# Designing a minibinder for orotate phosphoribosyltransferase

The target is orotate phosphoribosyltransferase from *Actinobacillus succinogenes*.

Target sequence: MQDYKIEFIKFALSRNVLRFGEFKLKSGRVSPYFFNAGLFNTGADLARLGEFYAAAIQANRLAYDVIFGPAYKGIPIGTTVSVALFNRFGLDKPVCFNRKEAKDHGEGGNLIGSPLQGNVLLVDDVITAGTAIREAMDIIAANGATLSAVVIALNRKERGKGELSAVQEVERDYQCRVLSIIELDDLLAFLETDSEYSRYLPSMKAYREQFGVA

Starting binder: RRRYTLAELEELRRSGQYVVLEGDMSPEEKERLLRQVEERARADADDDDDDDEYAVEIVVLTPEELAAARQ

Co-folded model of the target and the binder:
């Protein structure tokens, strides 16, 4: 497991963004863990979050022309990721955001920042139902751009109502790559090596066996 | 079974998205309390946003832990 993944897990735990326990999710499913990116809520938290996204982007050698952060959660994420790419790696990338409410004084009035052109790197916190990603894809296509990849904080790697995870459905439907800073197997590897949290390992393994995807 | 420290109990209070289930509570009472907290969490979420996720933490306290949490 790469060092930035271990550090991100520790950071998320320290901020109570990642918690182990017993959680009844919106779906009714009982999960042994929960990840709430909304708790990254200070300037220091956001700065570090951007650095972890940037580390993941660079570690996977993603090629792209513009960062797109869909409203609303993608706006702070896209901002801090772009700043971290510049500060840590010297990469000065264009950044684009959208509005949810049309302010139509002509074509393209829904975008803020740089033009949405070329190969797009889409950033968001998680993919649950995939609605925000699918809306973002319509915007990208309408501007004649191409999705290069999606980057999220955590891929739960668990099936939804069918056999695929929400991430796998997005990858299939749009023929794109979804990269995450961490995924379920990273959490399991962390629990196997960290004595403070090892008591959660049995429930996490059982959860993966019941709901995990390849 | 799972034991909570005082620090963990304080953090649960601050979070506000949990249900405390006492060990001798009936299955029907547990389900009723879970529904109440779920309704509040759903009301706080954007119902038009399928990507808006929430969770309710299920906490089972011993009588000793419950007494300590009320102090």
């Amino acid at each position: 497991m790469q060092d930035y993944k271990i550090e991100f897990i520790k950071f998320a735990l320290s901020r109570n963004v990642l918690r182990f326990g017993e959680f009844k999710l919106k779906s009714g499913r009982v999960s042994p863990y929960f990840f709430n990116a909304g708790l990254f809520n200070t300037g220091a938290d956001l700065a570090r979050l951007g650095e972890f996204y940037a580390a993941a982007i660079q570690a996977n050698r993603l090629a792209y022309d513009v960062i797109f952060g869909p409203a609303y959660k993608g706006i702070p994420i896209g901002t801090t990721v772009s700043v971290a790419l510049f500060n840590r790696f010297g990469l000065d990338k264009p950044v684009c955001f959208n509005r949810k409410e049309a302010k139509d004084h002509g074509e393209g009035g829904n975008l803020i920042g740089s033009p949405l052109q070329g190969n797009v790197l889409l950033v968001d916190d998680v993919i649950t139902a995939g609605t925000a990603i699918r809306e973002a894809m319509d915007i990208i296509a309408a501007n004649g751009a191409t999705l290069s990849a999606v980057v999220i904080a955590l891929n739960r790697k668990e099936r939804g109502k069918g056999e695929l995870s929400a991430v796998q459905e997005v990858e299939r439907d749009y023929q794109c790559r979804v990269l995450s800073i961490i995924e379920l197997d990273d959490l399991l590897a962390f629990l196997e090596t960290d004595s403070e949290y090892s008591r959660y390992l049995p429930s996490m393994k059982a959860y993966r066996e019941q709901f995990g995807v390849a | 079974r799972r034991r909570y420290t005082l620090a963990e109990l304080e953090e649960l209070r601050r979070s506000g998205q949990y249900v405390v289930l006492e060990g001798d509570m009936s299955p029907e009472e547990k389900e009723r309390l879970l529904r109440q907290v779920e309704e509040r969490a759903r009301a706080d979420a954007d119902d038009d946003d399928d990507d808006d996720e929430y969770a309710v933490e299920i906490v089972v306290l011993t009588p000793e832990e419950l007494a300590a949490a009320r102090q």

All structures and binding outcomes here are computed predictions, not measurements.

## Trial 1

Does D50→I make the binder stick better to the target? No, predicted binding stays roughly where it was, so the starting design remains the reference.

The binder's loop residue D50 only grazes the target. Isoleucine packs against target T131 and makes a backbone hydrogen bond to K26, but neighbouring binder D51 loses hydrogen bonds to target T128 and A129. Gains and losses may cancel.

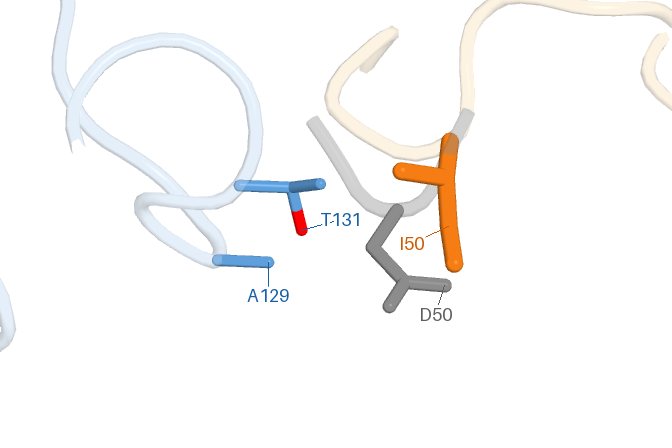
D50→I near target A129 and T131, with the old side chain gray, the new one orange and target residues blue. Throughout, dashed lines are the polar contacts of just the one model drawn; the text goes by what most predictions agree on, which may be fewer bonds.

## Trial 2

Does Y54→K improve complementarity at the interface? No, predicted binding worsens.

In the binder's loop, Y54 lies against target K26 and pairs with its backbone. The lysine variant has no reliable pose to inspect, though a positive charge beside K26 is plausibly unwelcome.

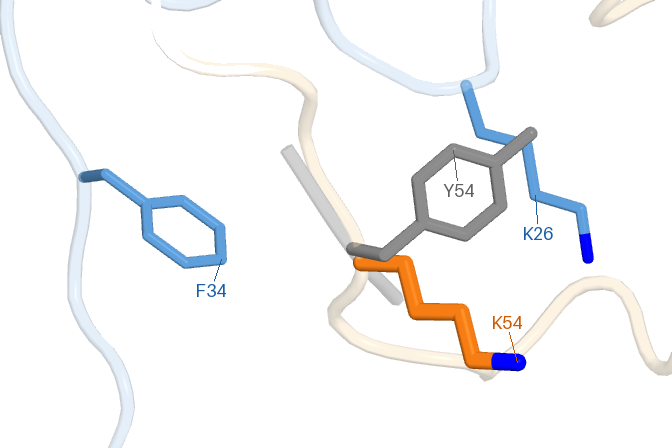
Y54→K beside target K26 and F34.

## Trial 3

Would I regret ordering G23→E? No, predicted binding improves greatly, and this becomes the reference.

Neither residue at this binder loop position keeps contact with the target. Elsewhere, binder Y18 gains a hydrogen bond to target R19. The effect may be indirect, and the contacts do not explain its size.

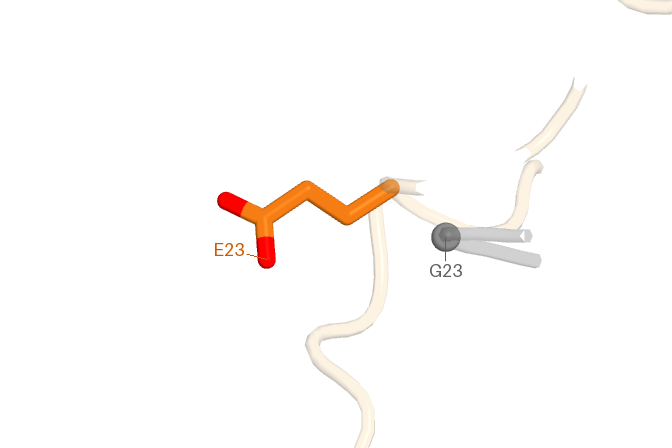
G23→E, with no target residue close enough to draw.

## Trial 4

Does D52→V/V60→T help the binder hold on? Yes, predicted binding improves, and both replacements join the reference.

Binder loop position 52 keeps its backbone hydrogen bond to target K26, while position 60, in the second strand, has no lasting target contact before or after. The contacts explain little, and neither replacement can take the credit alone.

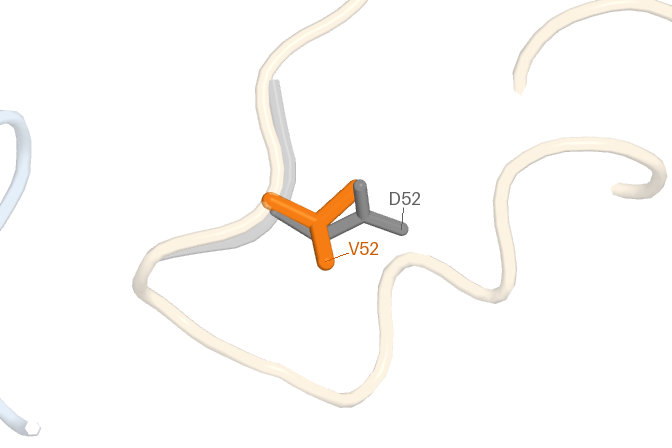
D52→V, with no target residue close enough to draw.

## Trial 5

Does L34→D/E57→L give a better fit? No, predicted binding worsens greatly.

In the reference, L34 on the binder's second helix packs against target K24, while E57 on its second strand forms a salt bridge with target R19 and rests against F23. No dependable pose emerges for the variant. Losing the salt bridge could hurt, as could exchanging a hydrophobic helix residue for aspartate, but the effects cannot be separated.

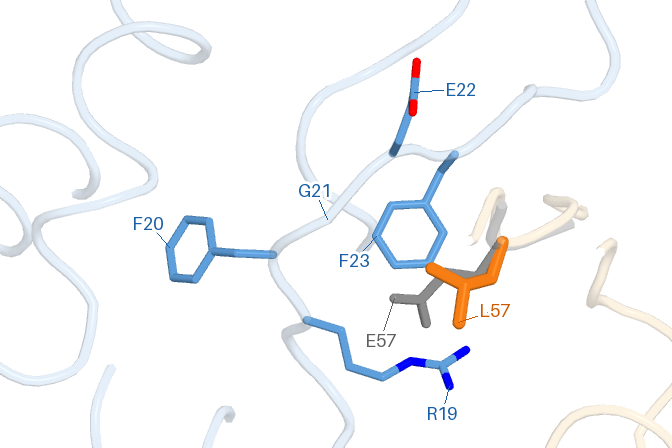
E57→L beside target R19 through F23.

## Trial 6

Would I regret ordering R1→D? Not really; predicted binding is about the same, and the reference stays.

The binder's first residue only brushes target R199, and aspartate makes no persistent contact. Reversing a charge this peripheral seems to matter little.

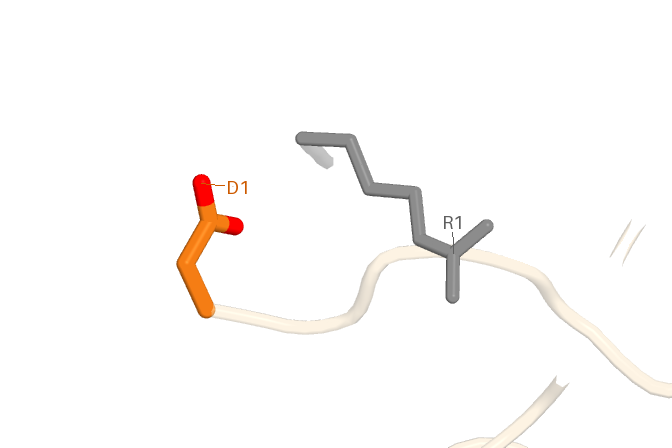
R1→D, with the old binder laid onto the new pose and no target residue near enough to draw.

## Trial 7

Does E53→K make the binder stick better? No, it makes predicted binding much worse.

Binder loop residue E53 packs against target F34. Lysine instead sits against target K73, bringing like charges together. The pose shifts, and binder D51 loses its hydrogen bonds to the target backbone at G130 and T131, along with its packing on T131. Repulsion probably displaces the loop.

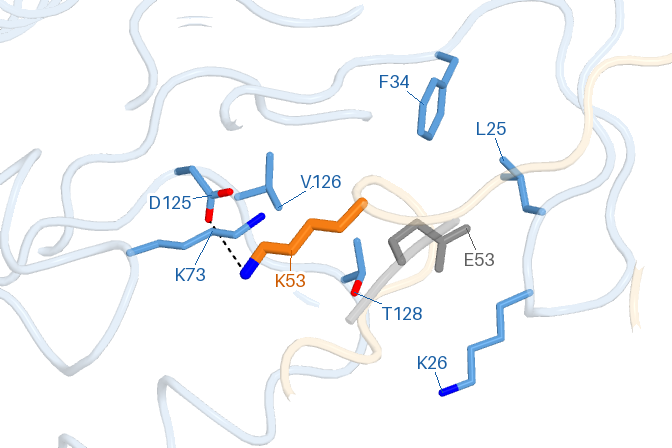
E53→K among target residues including K26, F34, K73 and T128.

## Trial 8

Does I58→Y improve complementarity? No, predicted binding worsens greatly.

I58, in the binder's second strand, pairs backbones with target E22 and packs against it. Tyrosine keeps both interactions and also reaches target K24. The contacts do not account for the decline, although a bulky ring may suit this spot poorly.

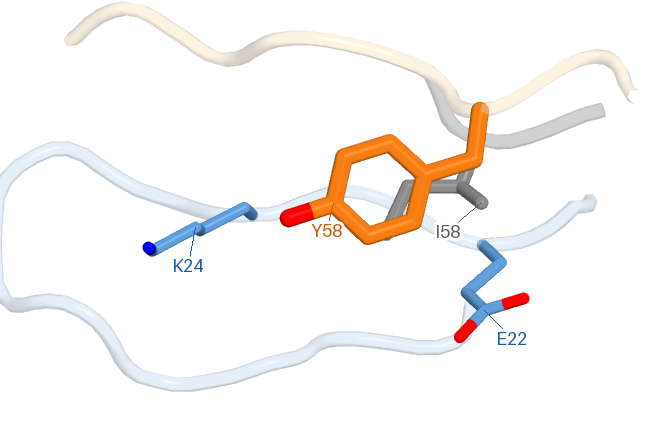
I58→Y beside target E22 and K24.

## Trial 9

Is A55→V something I'd regret ordering? Probably; predicted binding gets much worse.

A55, on the binder's second strand, nestles against target F23, L25 and F34. With valine the pose shifts, and position 55 instead packs against target K26 and pairs with the K24 backbone. Binder Y54 now touches target F23, and binder D51 gives up hydrogen bonds to target T128, G130 and T131 for a salt bridge with K73. The hydrophobic pocket appears too tight for a branched side chain.

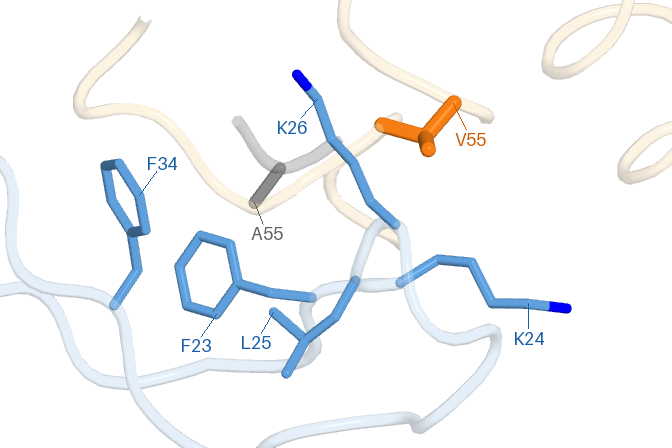
A55→V among target F23, K24, L25, K26 and F34.

## Trial 10

Does E53→Q strengthen the binder's grip? No, predicted binding stays about level, and the reference is kept.

Glutamine packs against target T128 in place of F34. Set beside the lysine trial, this suggests that binder position 53 can spare its negative charge but tolerates a positive one badly.

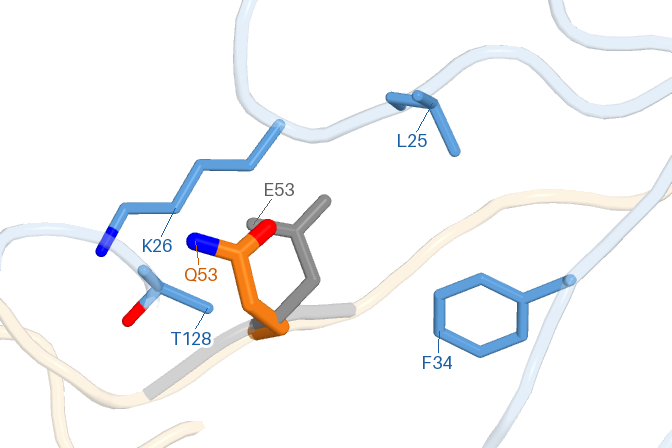
E53→Q near target L25, K26, F34 and T128.

## Trial 11

Does Y18→E make a better match with the target? No, predicted binding worsens.

Y18, in the binder's first strand, hydrogen-bonds to target R19, and glutamate turns this into a salt bridge. Since binder E57 already pairs with R19 in the reference, another acid may add little, while the lost ring may have supported the binder's fold.

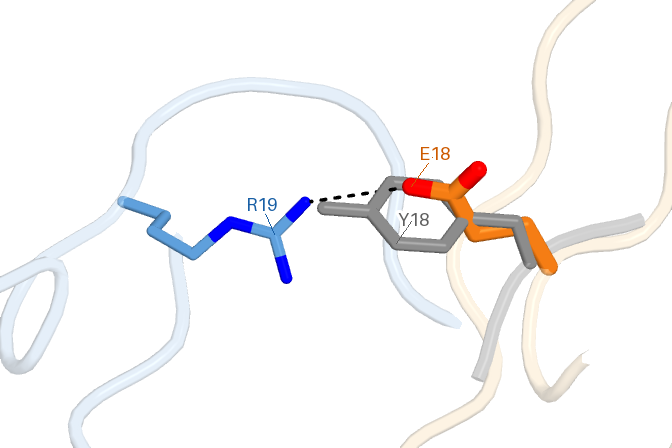
Y18→E beside target R19.

## Trial 12

Would I regret ordering Q17→Y/M25→E? Probably; predicted binding gets worse.

Neither binder loop position holds a target contact before or after, but binder Y18 loses its hydrogen bond to target R19. That loss may contribute, and either replacement could be responsible.

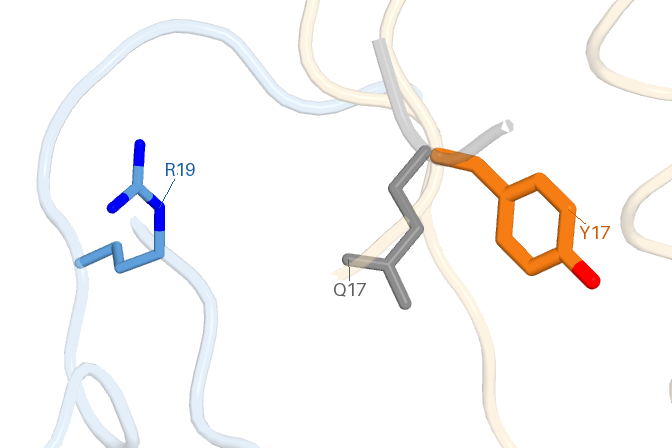
Q17→Y near target R19.

## Trial 13

Does L12→M/D50→P make the binder stick better? Yes, predicted binding improves, and the pair enters the reference.

Position 12, in the binder's first helix, makes no steady target contact with either residue. P50, like the aspartate before it, only skims target K26, T128, A129 and T131. Proline might stiffen the loop next to binder D51, but its contribution cannot be separated from the methionine's.

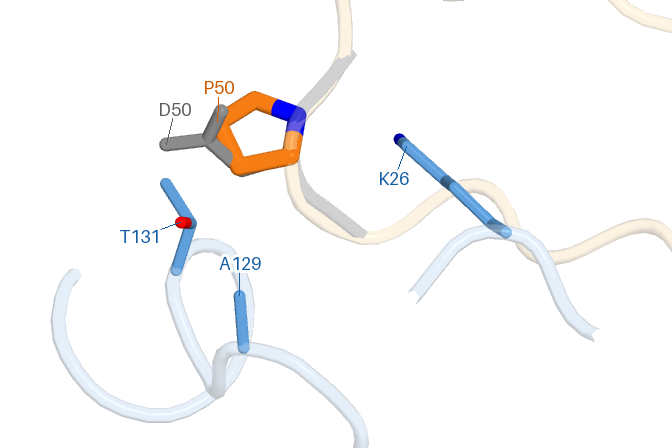
D50→P near target K26, A129 and T131.

## Trial 14

Does V56→Y/E57→G improve the fit? No, predicted binding worsens.

On the binder's second strand, Y56 keeps valine's backbone pairing with target K24 and adds packing against it. However, binder L34 and E38 lose their packing and salt bridge with K24, perhaps crowded out by the ring. G57 gives up the salt bridge to target R19 and the packing on F23, which binder A55 also loses. Binder Q17 gains a hydrogen bond to R19, apparently too little to compensate. Either replacement could drive the decline.

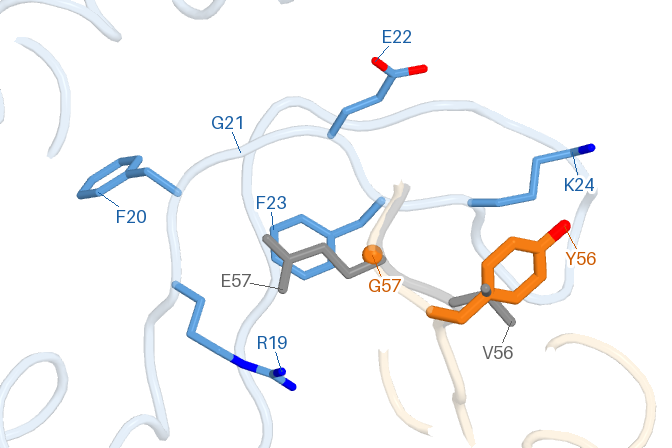
V56→Y/E57→G along target R19 through K24.

## Trial 15

Is D51→Y/Y54→D an order I'd regret? Probably; predicted binding gets much worse.

Binder D51 hydrogen-bonds to target T128 and the backbone of G130, T131 and A132, where the start of a helix suits a carboxylate. Tyrosine leaves this site and merely brushes target G38 and K73. D54 retains the backbone pairing and packing with target K26.

Binder I58 gains packing on target K24 and V30, but binder Y18 loses its bond to target R19, and binder D47 and D49 lose theirs to K26. Removing D51 is the likelier cause, though it is not tested alone.

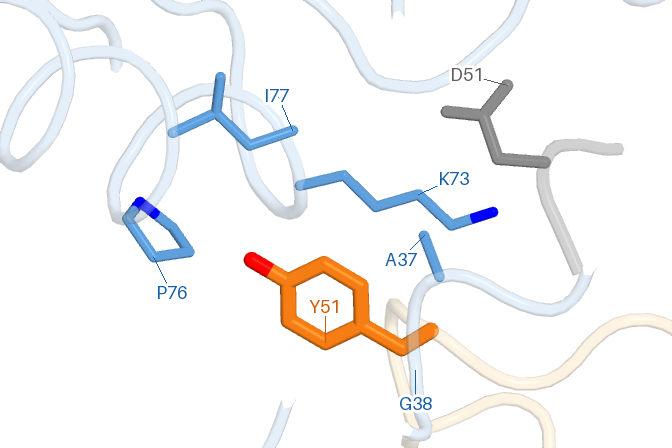
D51→Y near target G38 and K73, with the old binder laid onto the new pose.

## What this target wants from a binder

The best design carries L12→M/G23→E/D50→P/D52→V/V60→T and is predicted to bind far better than the start.

Final binder: RRRYTLAELEEMRRSGQYVVLEEDMSPEEKERLLRQVEERARADADDDDPDVEYAVEIVTLTPEELAAARQ

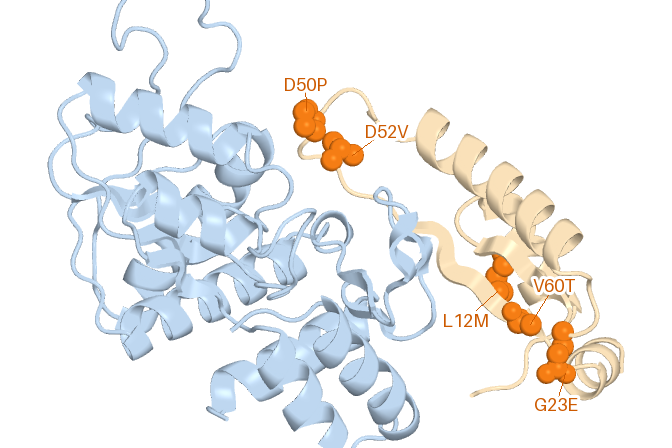
The final complex, with the target pale blue, the binder pale orange and side chains that differ from the start as orange spheres.

The predictions favor preserving the central contacts and making changes around them. Binder Y54, V56 and I58 pair backbones with target K26, K24 and E22. Along this stretch, the favored side chains are a small alanine at 55 against target F23, L25 and F34, and isoleucine over tyrosine at 58. Binder Y54 fares better than lysine, and position 53 accepts glutamate or glutamine.

With less certainty, since their replacements come in pairs, the predictions favor binder D51 at the target's T128–A132 segment, E57 beside target R19, and V56 and L34 beside target K24. Binder Y18 is preferred to glutamate at target R19, while binder E38 and D47 supply salt bridges to target K24 and K26.

The predictions argue against positive charge near target K26 or K73, added bulk at binder positions 55 and 58, and displacing binder D51 from its site.